The target is a Toprim domain-containing protein from unclassified Candidatus Bathyarchaeota.

Target sequence: MPSIYLNRLSKEERRKLEIYRDLESLAYEMNLTLDAVIVEGSHDKATLKSLGFKIPILQVSCGRTFNQIVDDMVEKFKKVAILTDFDEEGERISRKLTELMERGGVKVDSFYRNSFKKLMKEAGLTTLESIYTLKQELFSRT

Starting nanobody (numbered sequentially, like the target): DVQLQESGGGLVQAGGSLRLSCAASGSISSFNAVGWWRQAPGKEREFVARIQPTGIGFLADSVKGRFTISIDSAENTLALQMNRLKPEDTAVYYCFAFRGRFYWGQGTQVTVSS

Predicted structure:
């Protein structure tokens, strides 16, 4: 694993860097295993791009109903993940979209959402957008 | 702290087979997922396969139909059966486990000669 800068970082900073690298590893795996990922808004989309996502990133908050979003996705994709925020609202959105997508024949791989949630909890983060803030903390001061 | 140790690497001719194993210091069923990544010289690391203790597995497209990932609960080991090996499969193969974080093995070399 990359350790070239570990001696310059505090113990807390080293831990956060390792968590960020783990998020990058998940993003890489998702690029290879999924057709698309769904987020809440445009800041979340930009955050995932900065993490290295190359697959389509779709937004819930673009003025379309959940059914409209799902209808479009059923025609285009077979396997997706849902990375809405990990607060109560984001979890509700995730459950509803999962139900609708699986009913329409799109597989929702919950491993990636659960893994992001656990890693972000270790870093004290609950919103997807805050990963960008973590990146800025780690790399603007190295 | 989770310790992972790969074994089973080596030199094999194209078209041949190898079976990699990964032993874990804790129960494999306690992890959310275990799997394999690989890295060829001069290339970025590459996902190979993942399996959850529930038996749900995913393989990268480049190895589908040739590789099989499995958990041996009795031996507490993760295995990667690699068939119809190609020179492009030459890499260091790393076992990983995920439980709140990623844990990585030290890697085992696989070399496929043409």
């Amino acid at each position: 694993m990359p350790s070239i800068y570990l001696n310059r970082l505090s113990k807390e900073e080293r831990r956060k860097l390792e968590i960020y690298r783990d998020l990058e590893s998940l993003a890489y795996e998702m690029n290879l295993t999924l057709d698309a990922v769904i987020v809440e808004g445009s800041h979340d989309k930009a955050t995932l791009k900065s993490l290295g996502f190359k697959i389509p990133i779709l937004q819930v908050s673009c003025g379309r109903t959940f059914n409209q979003i799902v209808d479009d996705m059923v025609e285009k994709f077979k396997k997706v993940a849902i990375l809405t925020d990990f607060d109560e609202e984001g979890e509700r959105i995730s459950r509803k979209l999962t139900e609708l997508m699986e009913r329409g024949g799109v597989k929702v791989d919950s491993f990636y959402r659960n893994s992001f949630k656990k890693l972000m909890k270790e870093a004290g983060l609950t919103t997807l957008e805050s990963i960008y803030t973590l990146k800025q903390e780690l790399f603007s001061r190295t | 702290d989770v310790q992972l140790q790969e074994s089973g690497g080596g030199l094999v001719q194209a078209g041949g087979s190898l079976r990699l194993s990964c032993a874990a210091s804790g129960s494999i069923s306690s992890f959310n997922a275990v799997g394999w990544w690989r890295q060829a010289p001069g290339k970025e690391r590459e996902f190979v396969a993942r399996i959850q203790p529930t038996g749900i597995g995913f393989l990268a497209d480049s190895v589908k139909g040739r590789f099989t990932i499995s958990i041996d609960s009795a031996e507490n080991t993760l295995a990667l059966q690699m068939n119809r090996l190609k020179p492009e499969d030459t890499a260091v193969y790393y076992c990983f486990a995920f439980r709140g974080r990623f844990y990585w093995g030290q890697g085992t070399q696989v070399t496929v000669s043409s």

All structures and binding effects here are computed predictions, not measurements.

## Step 1: positions 32 and 101

Q: What do N32D in CDR1 and R101Y in CDR3 do to the starting nanobody?

A: Predicted affinity is lower, so the starting design remains the incumbent, the best so far. Its Asn32 hydrogen-bonds to the target's Lys118, and its Arg101 forms salt bridges with the target's Glu18 and Asp22. Tyrosine cannot replace that positive charge, a plausible cost, but the variant has no reliable pose and either edit could be responsible.

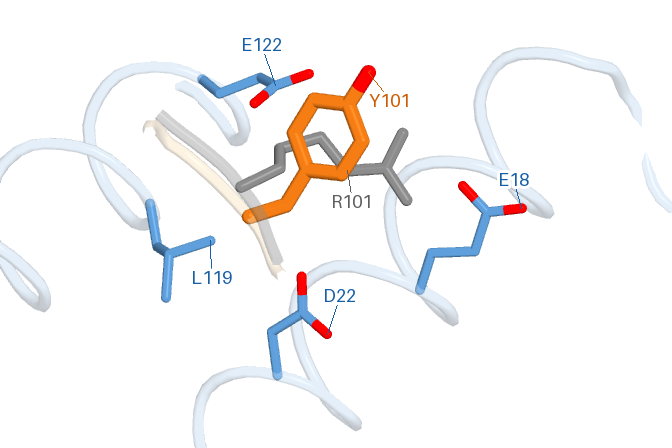
R101Y near the target's Glu18, Asp22, Leu119 and Glu122, with the old side chain gray, the new one orange and target residues blue. These views use one predicted model apiece and draw its polar contacts as dashes; the description keeps to bonds found in a majority of the models.

## Step 2: positions 32 and 102

Q: How does N32I fare alongside F102H in CDR3?

A: Predicted binding is much weaker. Isoleucine's side chain cannot make Asn32's hydrogen bond, and histidine is smaller and more polar than Phe102, which rests against the target's Asp22, Ser25 and Leu26. Both changes may hurt, though the new contacts are uncertain.

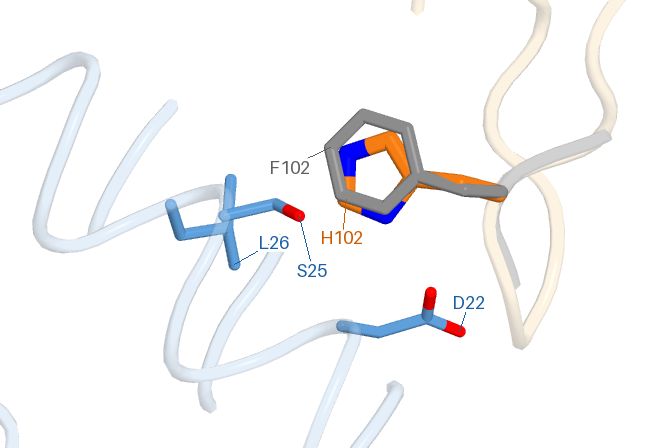
F102H with the target's Asp22, Ser25 and Leu26.

## Step 3: position 99

Q: What happens with R99T in CDR3?

A: Predicted affinity is about the same, and the edit is not kept. Arg99 has no lasting contact with the target, and threonine only grazes the target's Lys118. Elsewhere, the binder's Phe58 gains packing on the target's Thr33, while Arg101 loses its packing on Glu18. The long, charged side chain at 99 seems dispensable.

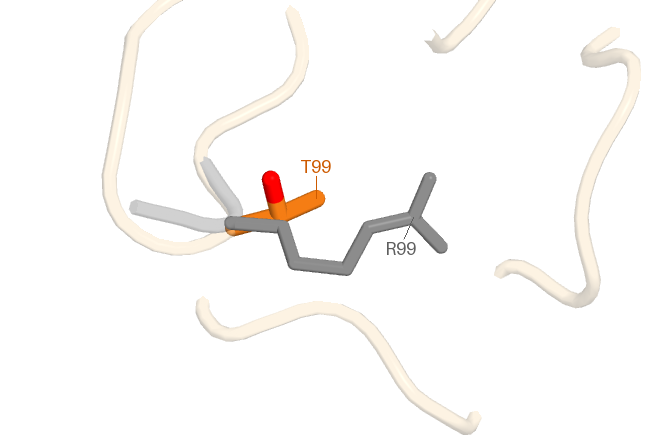
R99T, with no target residue near enough to draw.

## Step 4: position 102

Q: What does F102H do alone?

A: The predicted effect is negative. Phe102 hydrogen-bonds to the target's Asp22 through its backbone, which histidine could also do, so the likelier loss is the packing of its nonpolar ring, although the variant cannot be placed with confidence. The drop is smaller than in step 2, suggesting that N32I adds a cost there.

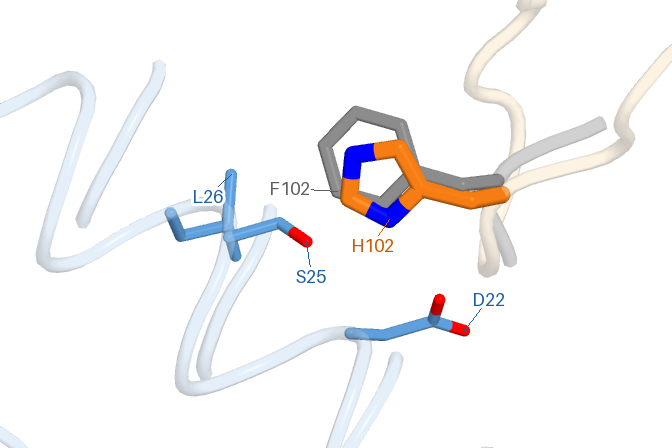
F102H beside the target's Asp22, Ser25 and Leu26.

## Step 5: positions 98 and 101

Q: What comes of two CDR3 edits, F98S and R101Y?

A: Predicted affinity is far lower. The incumbent's Phe98 lies against the target's Ser115 and Leu119, and small, polar serine would leave much of that surface uncovered. Tyrosine again removes the charge at 101. Losing both nonpolar packing and salt bridges could explain the drop, but no dependable pose shows it.

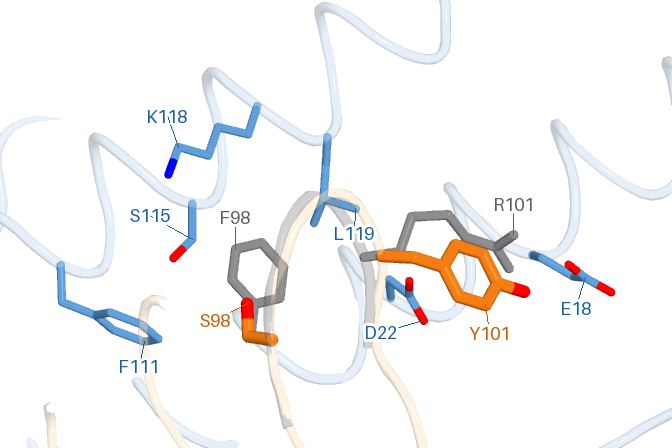
F98S and R101Y with the target's Glu18, Asp22, Phe111, Ser115, Lys118 and Leu119.

## Step 6: positions 50 and 58

Q: How does CDR2 respond to R50G with F58Y?

A: Predicted binding is much weaker. Arg50 forms salt bridges with the target's Glu29 and Asp109 and leans on its Phe111, all through a side chain that glycine lacks. Phe58, against the target's Lys79 and Asp109, merely gains a hydroxyl. R50G is the more drastic change, but the pair is not separated and the binding mode is unresolved.

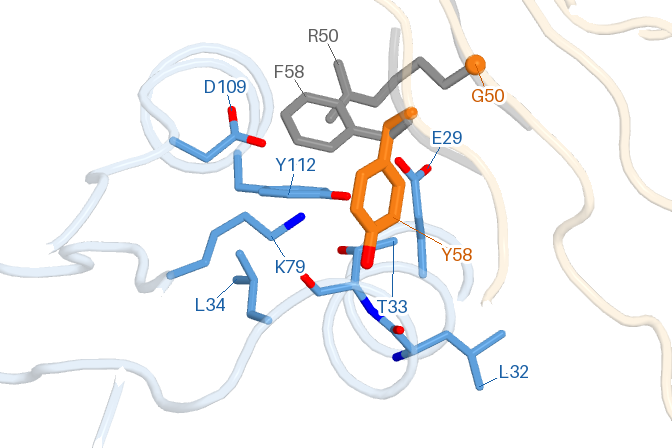
R50G and F58Y among target residues including Glu29, Leu32, Lys79 and Asp109.

## Step 7: positions 50 and 100

Q: What about R50L combined with G100K in CDR3?

A: The pair has a negative predicted effect. Leucine could still offer nonpolar contact, but no charge for the target's Glu29 and Asp109. Gly100 only brushes the target's Lys118, Leu119 and Glu122, so a lysine there might meet either a like or an opposite charge. The modelled complex is too uncertain to say which.

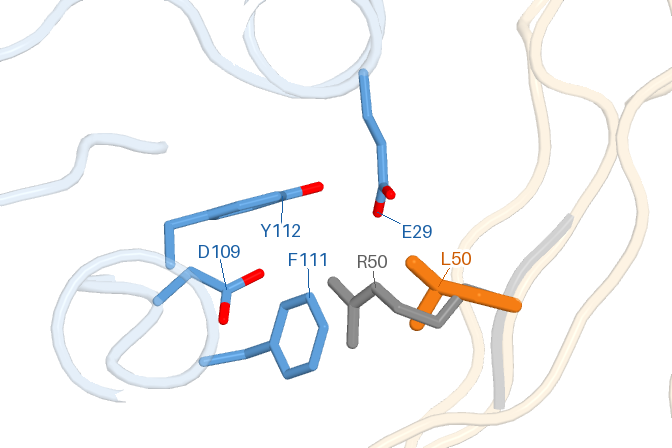
R50L with the target's Glu29, Asp109, Phe111 and Tyr112.

## Step 8: positions 100 and 102

Q: What follows from G100Y and F102W?

A: Predicted affinity is substantially lower. Tyrosine puts a ring where flexible Gly100 has no side chain, and tryptophan enlarges the ring that sits against the target's Asp22, Ser25 and Leu26. Crowding at either site is a possible cause, though no trustworthy pose confirms it.

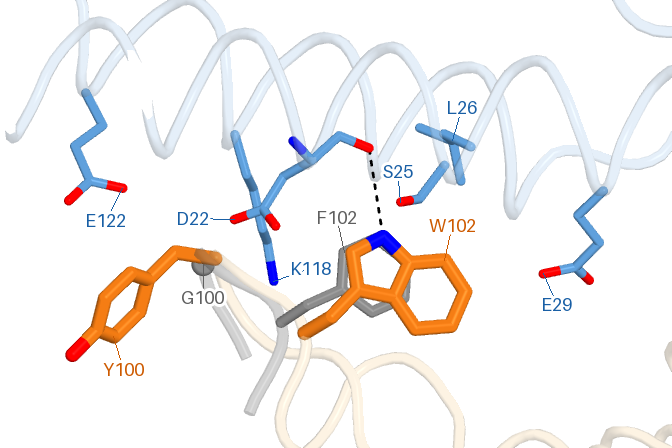
G100Y and F102W near the target's Asp22, Ser25, Leu26, Glu29, Lys118 and Glu122.

## Step 9: positions 32 and 101

Q: How do the polar edits N32S and R101Q compare with the incumbent?

A: They give far weaker predicted binding. Serine is shorter than Asn32 and may not reach the target's Lys118. Glutamine can hydrogen-bond, but cannot form Arg101's salt bridges with the target's Glu18 and Asp22. Polarity alone appears insufficient at one or both sites, though the variant's placement is unclear.

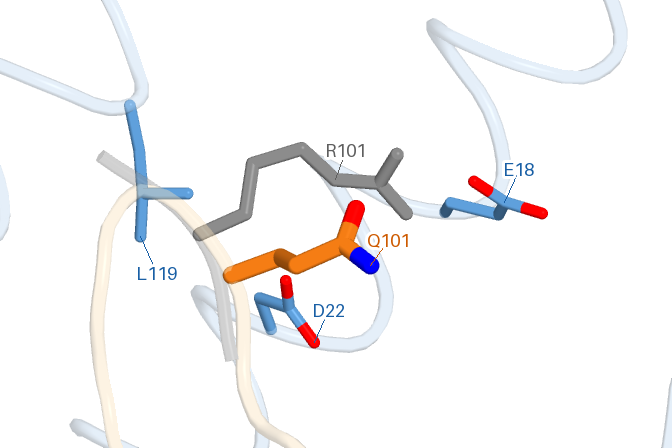
R101Q with the target's Glu18, Asp22 and Leu119.

## Step 10: position 50

Q: What does R50P do by itself?

A: The predicted effect is strongly negative, and no clear pose emerges. Proline cannot pair with the target's Glu29 or Asp109, and it may also distort the binder's strand by removing a backbone hydrogen-bond donor. This result belongs to position 50 alone. Since the glycine and leucine variants also fall, the missing arginine is probably part of the reason.

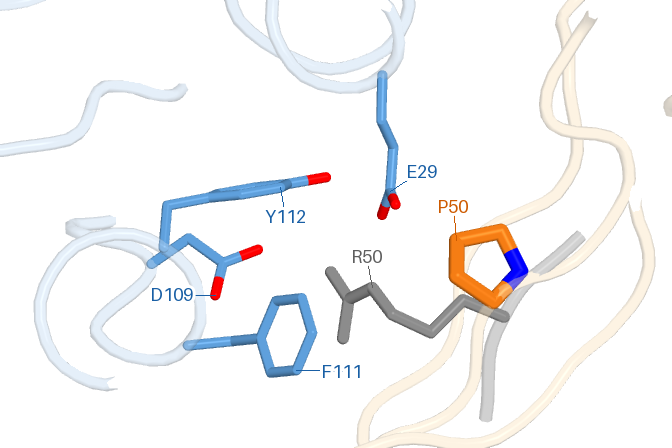
R50P beside the target's Glu29, Asp109, Phe111 and Tyr112.

## Step 11: positions 58 and 101

Q: What is the effect of two conservative edits, F58Y and R101K?

A: Predicted affinity is lower. Lysine keeps the charge, but may span the target's Glu18 and Asp22 less well than arginine's broad guanidinium group. Alternatively, the hydroxyl at 58 may fit poorly by the target's Lys79 and Asp109. Without a settled pose, the contacts cannot decide between these explanations.

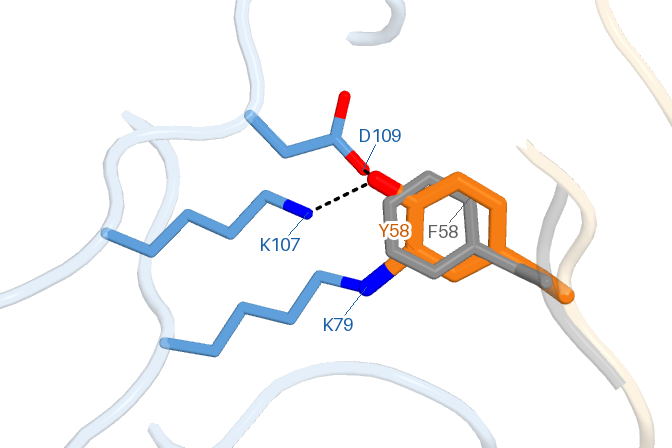
F58Y near the target's Lys79, Lys107 and Asp109.

## Step 12: position 102

Q: What does F102Y bring?

A: Predicted binding is stronger, and this variant becomes the incumbent. Tyr102 keeps the backbone hydrogen bond to the target's Asp22 and the packing on Asp22 and Ser25, while the contact with Leu26 drops away. No new bond explains the gain. Taken with the histidine and tryptophan variants, it suggests that a six-membered aromatic ring suits this site.

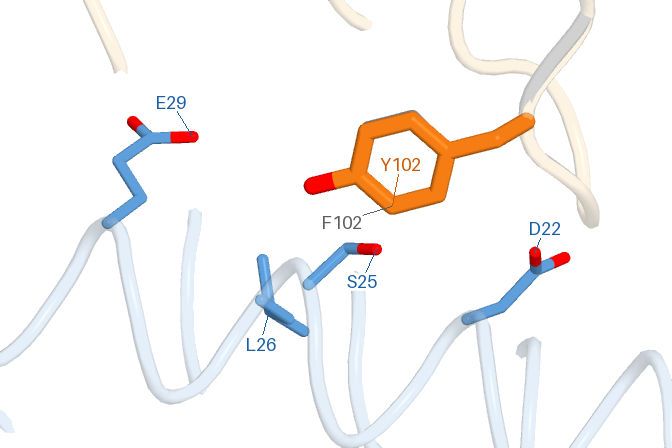
F102Y with the target's Asp22, Ser25, Leu26 and Glu29.

## Step 13: positions 98 and 100

Q: How do F98L and G100L fare on top of F102Y?

A: Predicted affinity is much higher, and both edits join the incumbent. Leu98 only skims the target's Phe111 and Ser115, where Phe98 rested on Ser115 and Leu119. Leu100 now packs against the target's Glu122, which glycine scarcely reached. Meanwhile, the binder's framework residue Arg45 loses its backbone hydrogen bond to the target's Tyr28, and Arg50 its salt bridge to Asp109. Redistributing nonpolar bulk may help the loop fit, but these contacts explain little of so large a gain, and neither edit can be credited alone.

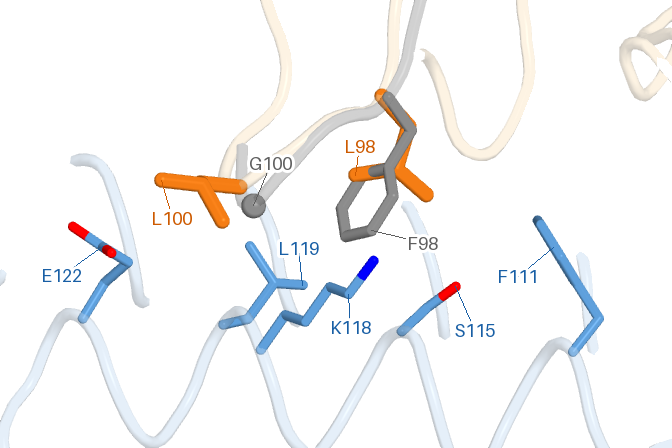
F98L and G100L with the target's Phe111, Ser115, Lys118, Leu119 and Glu122.

## Step 14: positions 50 and 98

Q: What results from R50V with L98D?

A: Predicted binding is far weaker. In the incumbent, Arg50 forms a salt bridge with the target's Glu29, hydrogen-bonds to its Tyr112 and packs on its Phe111. Valine can make neither polar interaction. Aspartate at 98 would bring a charge near the same Phe111, where shedding water is probably costly. The variant's own contacts remain undetermined.

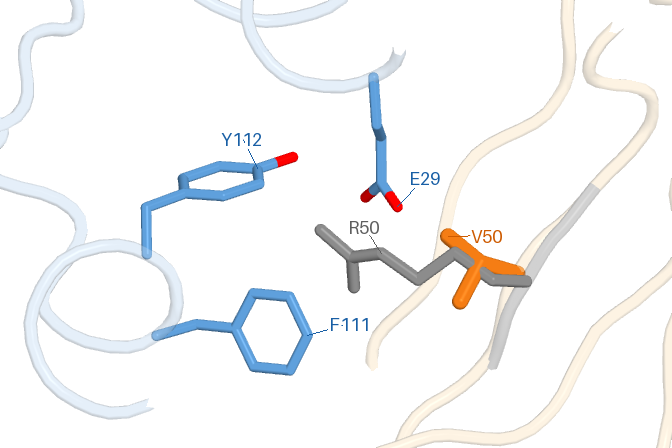
R50V beside the target's Glu29, Phe111 and Tyr112.

## Step 15: positions 53 and 101

Q: What happens when P53N in CDR2 accompanies R101Q?

A: The predicted effect is large and negative, with no convincing pose. Pro53 makes no consistent contact with the target, though its rigidity may shape the loop. Arg101 still pairs with the target's Glu18 and Asp22, and also packs on its Ile19 and Glu122. Every variant replacing this arginine has fallen, which points to its importance, although each carries a second edit.

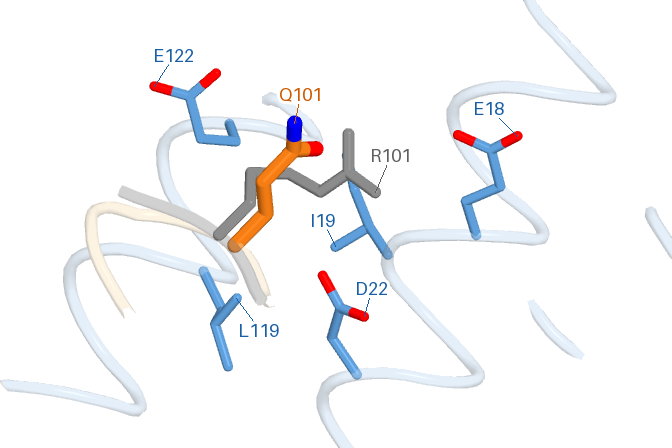
R101Q near the target's Glu18, Ile19, Asp22, Leu119 and Glu122.

## Step 16: positions 52 and 99

Q: What does Q52S in CDR2 do together with R99T?

A: Predicted affinity is higher, and both edits are kept. Ser52 gives up Gln52's packing on the target's Phe111, and Thr99 lightly touches the target's Phe111 and Ser115, whereas Arg99 grazed Lys118. The whole pose shifts. The binder's Asn32 leaves Lys118 for Phe111, which its Ala33 no longer contacts. Arg45 gains a hydrogen bond to the backbone of the target's Arg21, and Arg50 gains packing on Leu32. Smaller side chains may let the nanobody settle differently. R99T made little difference in step 3, but on another background, so the gain belongs to the pair.

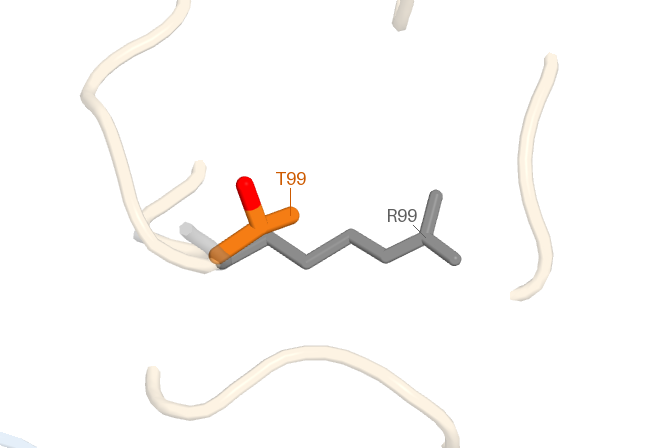
R99T, with no target residue close enough to appear.

## What the target wants

The best design overall comes from step 16 and carries Q52S, F98L, R99T, G100L and F102Y. Its predicted binding is far stronger than the starting nanobody's, and its interface is modelled with confidence.

Final sequence: DVQLQESGGGLVQAGGSLRLSCAASGSISSFNAVGWWRQAPGKEREFVARISPTGIGFLADSVKGRFTISIDSAENTLALQMNRLKPEDTAVYYCFALTLRYYWGQGTQVTVSS

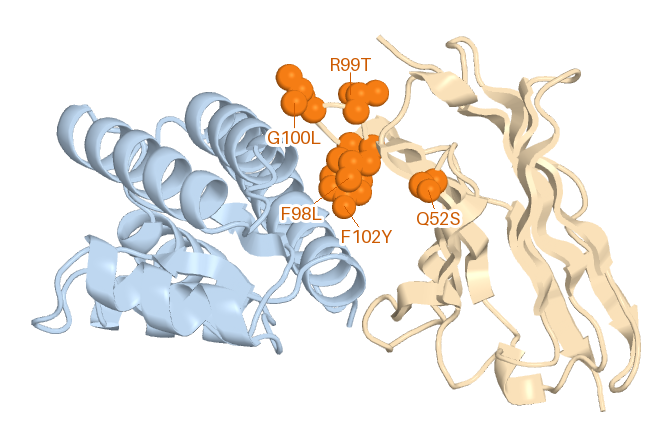
The final complex, with the target pale blue, the binder pale orange and side chains that differ from the start as orange spheres.

The predictions favor a binder that covers the target's helical face with nonpolar side chains and meets its acidic residues with arginines. In the final pose, the binder's Arg50 pairs with the target's Glu29, and Arg101 pairs with Glu122, replacing its earlier partners Glu18 and Asp22.

In CDR3, they favor leucines at 98 and 100 together, the first against the target's Leu26, Glu29 and Phe111, the second against its Phe111, Asn114 and Lys118. Tyrosine is preferred at 102, where it packs on the target's Asp22, Ser25 and Leu26 and hydrogen-bonds to the backbone of the last two. Small polar residues at 52 and 99 are favored as a pair.

The unedited framework also carries the interface. The binder's Trp37 and Phe47 cover the target's Tyr28, Arg45 pairs with its Glu24, and Trp104 hydrogen-bonds to its Asp22. In CDR2, Phe58 rests on the target's Leu32.

The predictions most directly disfavor proline at 50 and histidine at 102. On the less certain evidence of paired edits, they also argue against other replacements of Asn32, Arg50 or Arg101, tyrosine at 58, serine or aspartate at 98, and tyrosine at 100 combined with tryptophan at 102.